Student: The target is a redoxin domain-containing protein from Heliomicrobium: MKNMMTKWFLAPVLLLSLAAGGCVSTEGGNNSSAGDSPSAPSAASNDPVAAVKGKKAPDFTLTSLYGKEESLSNYKGTPVVINFWASWCPPCRSEMPDLNEFAKEYEGRVAVLGVNLTFNDKEADVQKLVQKLDIKFPILLDKNPSHAAAAAYGIQPIPATFFIDKDGNIADVLIGAARSKNDFVKRVEPLLK

The starting design is a 63-residue minibinder: DEYVSEEEIKKMAYEYAKEQGLDPDEFYKRFLEQYGYFLKKQKFDRKQIKEMLEIFLERYLEQ

The predicted pose of the binder on its target:
Amino acid sequence: MKNMMTKWFLAPVLLLSLAAGGCVSTEGGNNSSAGDSPSAPSAASNDPVAAVKGKKAPDFTLTSLYGKEESLSNYKGTPVVINFWASWCPPCRSEMPDLNEFAKEYEGRVAVLGVNLTFNDKEADVQKLVQKLDIKFPILLDKNPSHAAAAAYGIQPIPATFFIDKDGNIADVLIGAARSKNDFVKRVEPLLK
Amino acid sequence: DEYVSEEEIKKMAYEYAKEQGLDPDEFYKRFLEQYGYFLKKQKFDRKQIKEMLEIFLERYLEQ
Repeated sequence: MKNMMTKWFLAPVLLLSLAAGGCVSTEGGNNSSAGDSPSAPSAASNDPVAAVKGKKAPDFTLTSLYGKEESLSNYKGTPVVINFWASWCPPCRSEMPDLNEFAKEYEGRVAVLGVNLTFNDKEADVQKLVQKLDIKFPILLDKNPSHAAAAAYGIQPIPATFFIDKDGNIADVLIGAARSKNDFVKRVEPLLK
Repeated sequence: DEYVSEEEIKKMAYEYAKEQGLDPDEFYKRFLEQYGYFLKKQKFDRKQIKEMLEIFLERYLEQ
């Protein structure tokens, strides 16, 4: 049994005792280098559905939970369902069995990609949940918040599910948890024509 | 379903910590370190916050 006792007390105390020597590195007060970095275009503003429907889906390249590199552009010619989620997220956890069943039913006709917000999650917890739920679709790890796929898609609330047509355009978006597998089915079926 | 305020979330976290004999300030601080990003970006109802706290408490006690 791991003891939780003293590790905590020592770490904070060490940090506090170092701060007494005067201003150590306040010289790094570089604030103004605001190079207008467009980490999230108008996505920080409003309704991501209204802003993105009909537009080309931002590409990304992410490493899967099992070490394989995957890019959205690898799936051109096939409809893609992209689900943004976190392992601690209650509505995400509630819909994952339905998404998993959907992915199994549409295997070979639709690609399902679970993009985990790993920059705000723990990879060990992701792995435990994926194993517990026997998730069969790829789980991609979005580890870098400054270059995140989540930022490119304007993700703020989760879960969020993007439905990408065979040409790589965003055809539909579901914000919040699916109520049943049918919420995925009805949005993907028009894309299979 | 009514979304809970940050102050209500703090009260709930304190209650969970006190029931377990934990330091409420430290428990809540660590809860915010884990989830504060999304608590700022979206709203959760009471049932969802309870679920998040239960998940967090379980992992907190494992360490």

Where do they meet?

Tutor: The binder's second and third helices face the target's Trp88, Pro90 and the loop from Gln156 to Ile158, with Asn120 and Asp125 also at the site. All structures here are computed, and each effect reflects a model's assessment of the interface rather than a measurement.

Student: Each mutant is made from the best design so far, the incumbent. What does E51A do in helix 3?

Tutor: Predicted affinity is lower. The binder's Glu51 rests against the target's Pro90, and with alanine the model cannot place the binder reliably. The shorter side chain may leave the proline ring uncovered.

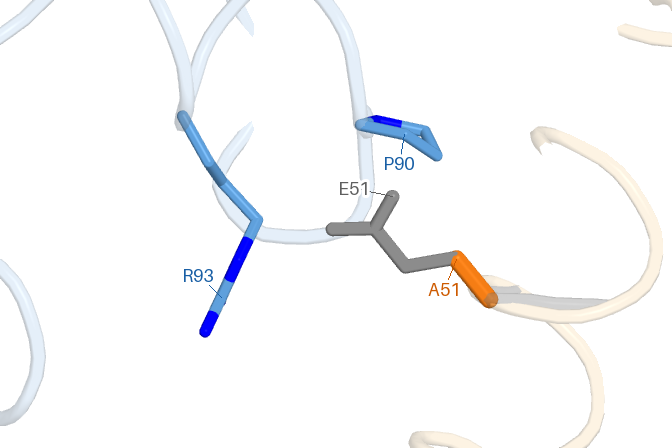
E51A near the target's Pro90 and Arg93, with the old side chain gray, the new one orange and target residues blue. Each close-up shows one of several predicted models, with close polar atoms joined by dashes; a bond that most other predictions lack is treated as absent in the text.

Student: And Y35L/Q42M?

Tutor: The pair lowers predicted affinity. The binder's Tyr35 lies against the target's Trp88, while its loop residue Gln42 meets Pro157 and hydrogen-bonds to the target's Ile158 backbone. The mutant's placement is uncertain. It gives up both an aromatic ring and an amide, and either could matter.

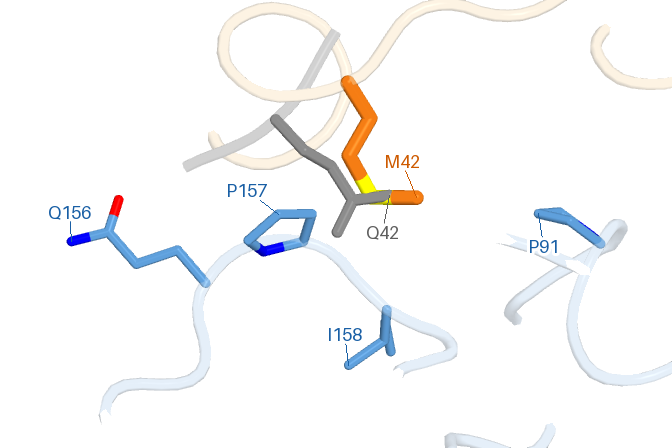
Q42M with the target's Pro91, Gln156, Pro157 and Ile158.

Student: What about K41R/Q63H?

Tutor: Predicted affinity is about the same, so the incumbent stays. The binder shifts, and Arg41 only grazes the target's Pro157, where Lys41 leans on Gln156. At the binder's tail, His63 loses the faint contact Gln63 has with the target's Asn3 and Met4. Neither original contact looks essential.

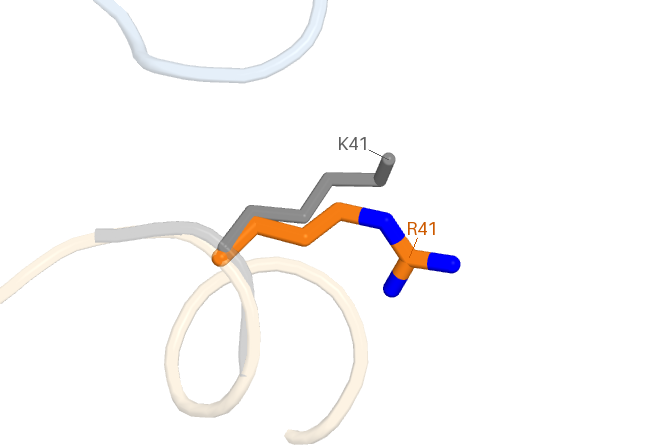
K41R, with no target residue close enough to draw.

Student: How does F38I/E62F fare?

Tutor: Its predicted affinity is lower, and no dependable arrangement emerges. The binder's Phe38 sits among the target's Trp88, Leu117, Asn120 and Ile158, whereas Glu62 has no lasting contact. Isoleucine may fill that largely hydrophobic hollow poorly, although the two mutations are not separated.

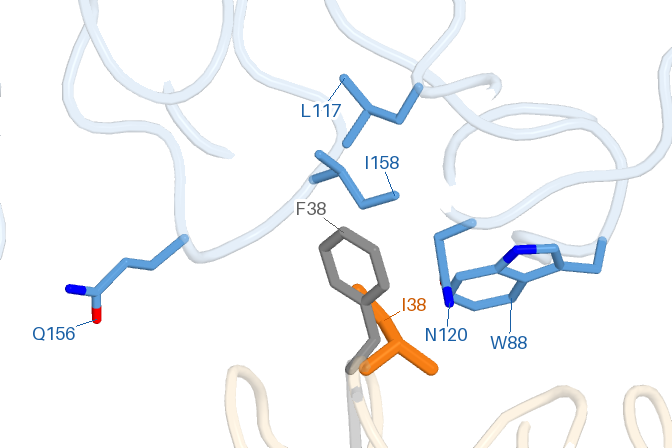
F38I among the target's Trp88, Leu117, Asn120, Gln156 and Ile158.

Student: What happens with M52I, in helix 3?

Tutor: Predicted affinity is much higher, and this becomes the incumbent. Like methionine, the binder's Ile52 touches the target's Trp88 and Pro90, but the binder settles differently. Its Arg59, previously near the like-charged target Arg93, now forms a salt bridge with the target's Asp121 as well as Asp125. That reseating may explain the gain.

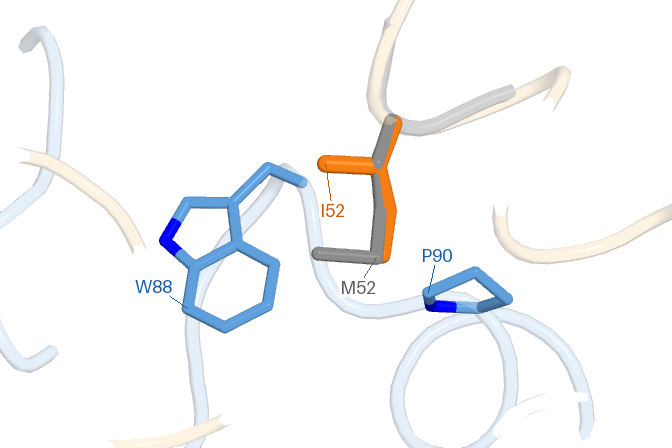
M52I beside the target's Trp88 and Pro90.

Student: And R59P, further along that helix?

Tutor: Predicted affinity is far lower, with no trustworthy placement. Proline removes the binder's salt bridges to the target's Asp121 and Asp125 and its contact with Lys122. It also lacks the backbone NH that a helix needs, so lost charge and distorted shape could both contribute.

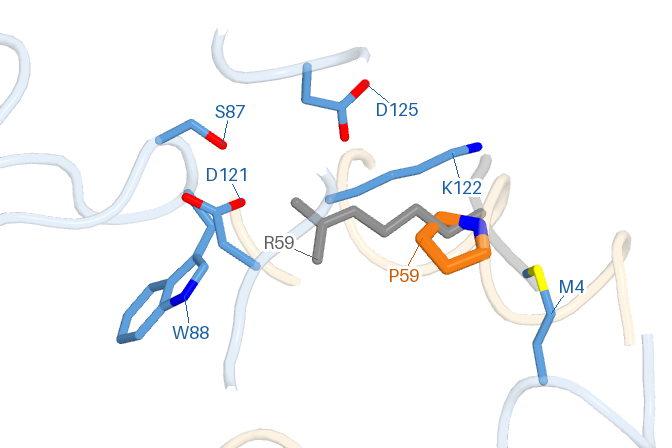
R59P near the target's Asp121, Lys122 and Asp125.

Student: What comes of Q42K/Q48V/Q63E?

Tutor: Predicted affinity is again much lower, and the complex is poorly defined. In the incumbent, Gln42 bonds to the target's Ile158 backbone, Gln48 lies on the target's Pro90, and Gln63 has no steady partner. The first two positions are the likelier causes, but neither is isolated.

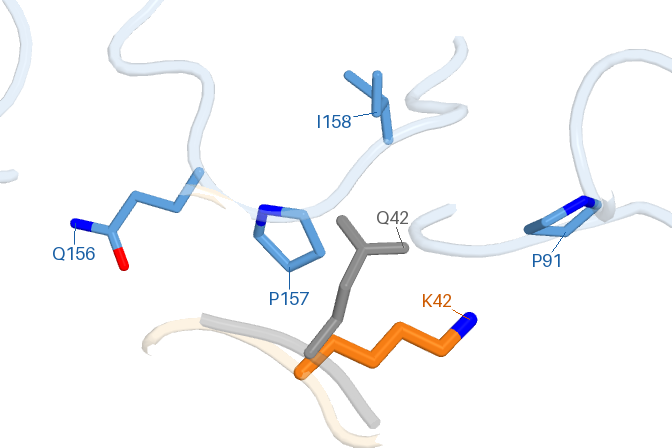
Q42K with the target's Pro91, Gln156, Pro157 and Ile158.

Student: How about Q42L/R59Y?

Tutor: This mutant has far lower predicted affinity and finds no convincing fit. Leucine's side chain cannot hydrogen-bond to the target's Ile158, and neutral tyrosine cannot form salt bridges with its Asp121 and Asp125. Two polar anchors probably go at once.

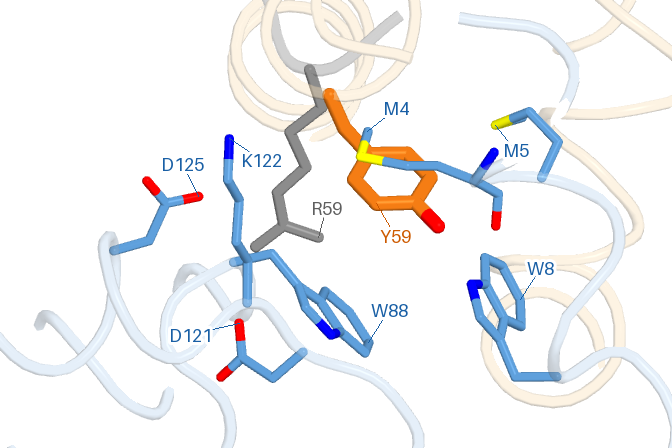
R59Y near the target's Trp88, Asp121, Lys122 and Asp125.

Student: What does K41Y do, in helix 2?

Tutor: It leaves predicted affinity essentially unchanged and is not kept. The binder moves, but its Tyr41 rests on the target's Gln156 just as lysine does. That contact apparently needs no positive charge.

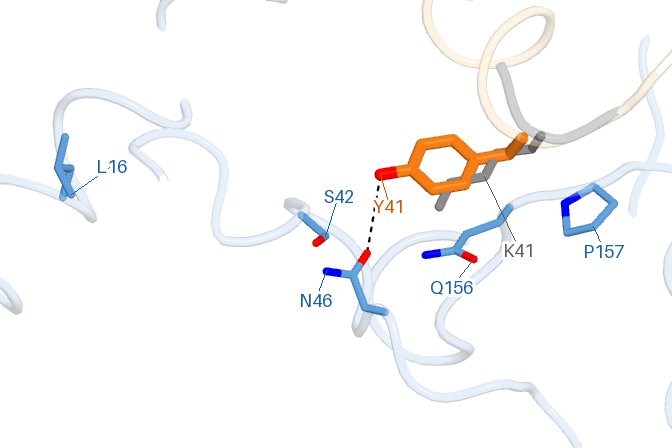
K41Y with the target's Leu16, Gln156 and Pro157.

Student: And Y35F?

Tutor: Predicted affinity holds level, so the incumbent stands. The binder's Phe35 still meets the target's Trp88, suggesting that the hydroxyl is dispensable. Next door, the binder's Gln34 loses a hydrogen bond to the target's Asn120 backbone, at no evident net cost.

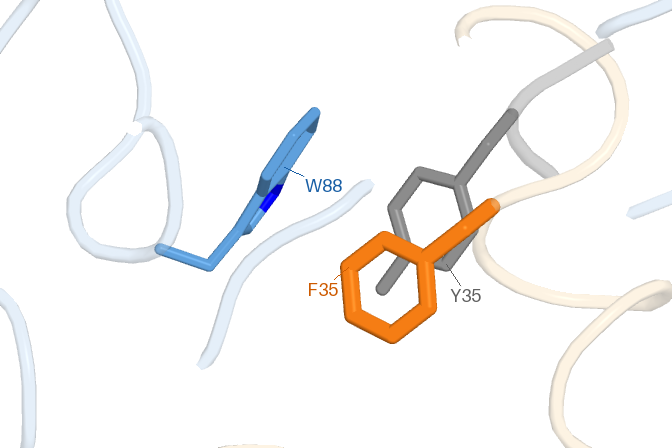
Y35F beside the target's Trp88.

Student: What about R30Q/K41Y?

Tutor: Predicted affinity is higher, and both mutations enter the incumbent. The binder's Tyr41 keeps the contact with the target's Gln156, while neither Arg30 nor Gln30 consistently touches the target. Since K41Y alone is neutral, R30Q or the combination seems responsible, but the contacts do not show why.

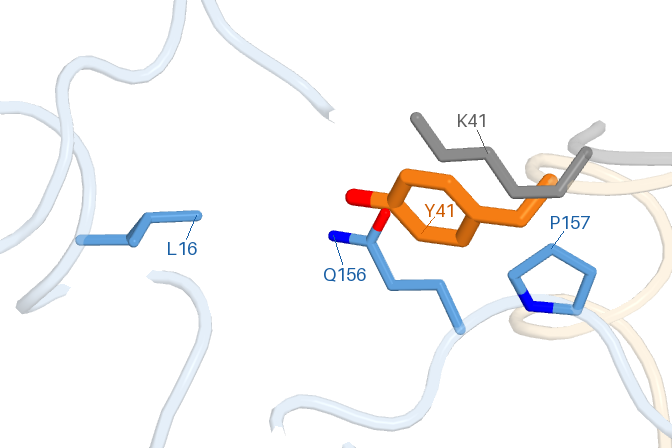
K41Y near the target's Leu16, Gln156 and Pro157.

Student: How does Y37P/Q42K/I52M turn out?

Tutor: Much lower in predicted affinity, with the binder's position left in doubt. Its Tyr37 normally touches the target's Phe9 and Gln156 and hydrogen-bonds to the Ile155 backbone. This mutant puts proline there, inside helix 2, replaces the amide that binds the target's Ile158, and changes the residue against Trp88 and Pro90. The loss cannot be assigned to one mutation.

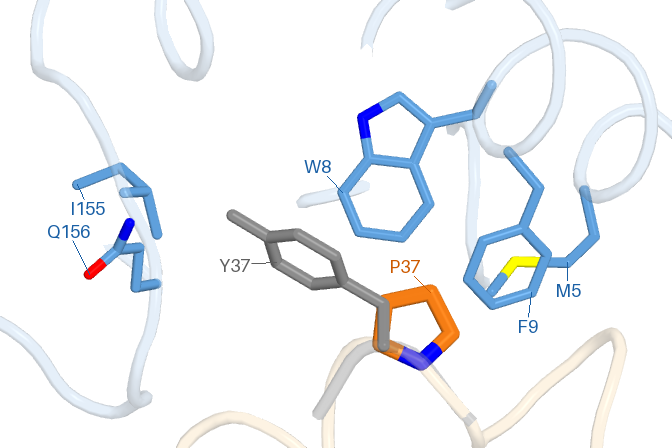
Y37P with the target's Phe9, Ile155 and Gln156.

Student: And A13V/Y35F/I52M?

Tutor: This one has higher predicted affinity and takes over as incumbent. The binder's Phe35 stays on the target's Trp88, and Met52 on Trp88 and Pro90. Position 13, in helix 1, has no steady target contact before or after. The binder shifts, and its Phe44 leaves the target's Pro91. These contacts don't explain the gain, and no single mutation earns the credit. Methionine's return does suggest that the better residue at 52 depends on its surroundings.

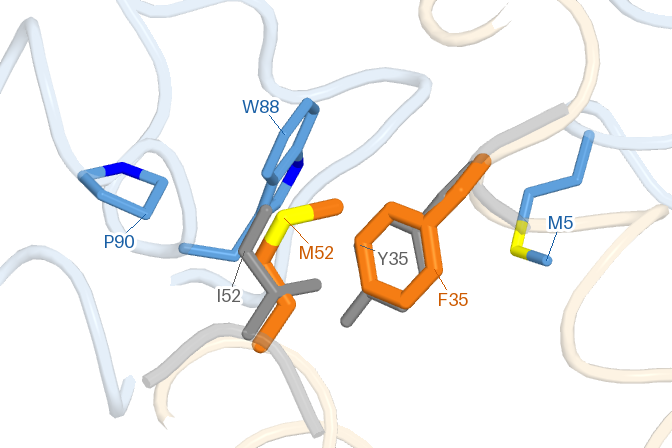
I52M and Y35F with the target's Met5, Trp88 and Pro90.

Student: What is the effect of E33F/Q48V?

Tutor: Predicted affinity is far lower. The binder's Glu33 only brushes the target's Phe9, whereas Phe33 lies against Ala11 and Pro12. Val48 keeps Gln48's contact with the target's Pro90 and adds Pro91. But the binder moves: its Gln34 and Tyr37 lose hydrogen bonds to the target's Asn120 and Ile155, and its Met52 leaves Trp88. The binder's Ile55 now meets the target's Arg93, and its Arg59 touches Trp88 but also nears that like-charged arginine. The new hydrophobic contacts seem to come at the expense of a better overall fit.

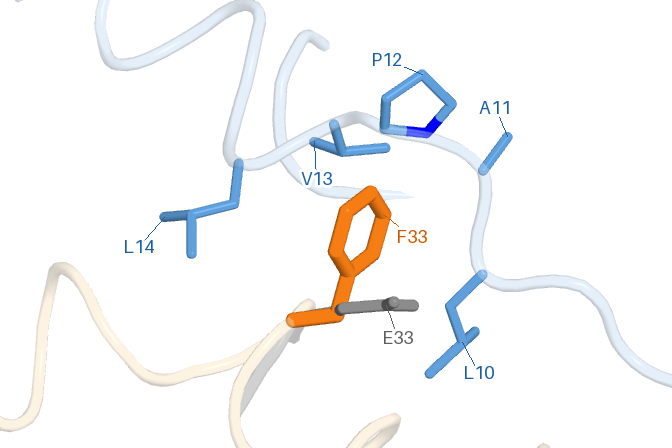
E33F along the target's Leu10 to Leu14, including Ala11 and Pro12.

Student: What about Q34W/F35L/R59H?

Tutor: It ends up with much lower predicted affinity and no reliable placement. In the incumbent, Gln34 hydrogen-bonds to the target's Asn120, Phe35 meets Trp88, and Arg59 bonds to Ser87 besides pairing with Asp121 and Asp125. Tryptophan is bulky, leucine lacks a ring, and histidine is shorter than arginine and mostly neutral. Any of these could hurt.

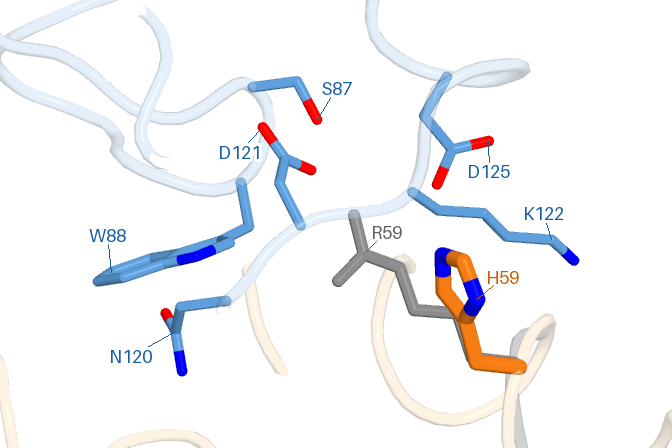
R59H near the target's Ser87, Asp121, Lys122 and Asp125.

Student: And Y37P alone?

Tutor: Predicted affinity is lower. Here the binder's Tyr37 contacts the target's Pro12 and Gln156 and bonds to the Ile155 backbone. Pro37 merely skims the target's Phe9, and the binder shifts. Both the lost contacts and a strained helix are plausible causes.

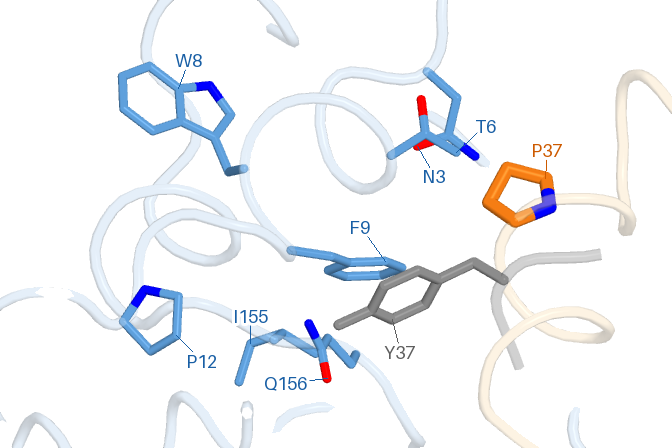
Y37P with the target's Phe9, Pro12, Ile155 and Gln156.

Student: Which design is best overall?

Tutor: The one carrying A13V/R30Q/Y35F/K41Y, with Met52 restored. Its interface is confidently modelled, and its predicted affinity is much higher than the starting design's. Its sequence is: DEYVSEEEIKKMVYEYAKEQGLDPDEFYKQFLEQFGYFLKYQKFDRKQIKEMLEIFLERYLEQ

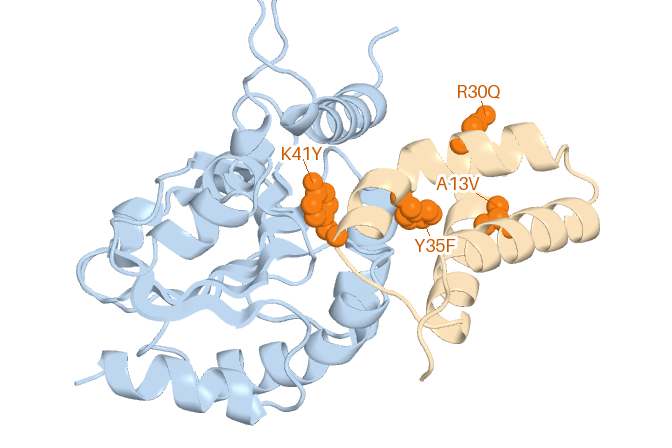
The final complex, with the target pale blue, the binder pale orange and side chains that differ from the start as orange spheres.

Student: So what does this target want from a binder?

Tutor: The predictions favor hydrophobic cover for the target's Trp88 and Pro90. On the binder, that means phenylalanine at 38, either phenylalanine or tyrosine at 35, methionine or isoleucine at 52, and Ile55. Glu51 and Gln48 also lie on that proline.

Around this core they favor polar anchors: the binder's Gln34 for the target's Asn120, Tyr37 for the Ile155 backbone, Gln42 for the Ile158 backbone, and Arg59 for Asp121 and Asp125. The binder's Glu62 also pairs with the target's Lys122, while position 41 tolerates lysine, arginine or tyrosine. The evidence for binder positions 34, 38, 42 and 48 comes only from combined mutations, so it is less firm.

They disfavor proline at 37 or 59, trimming Glu51 to alanine, and adding hydrophobic contacts that displace the anchors or bring the binder's Arg59 toward the target's Arg93.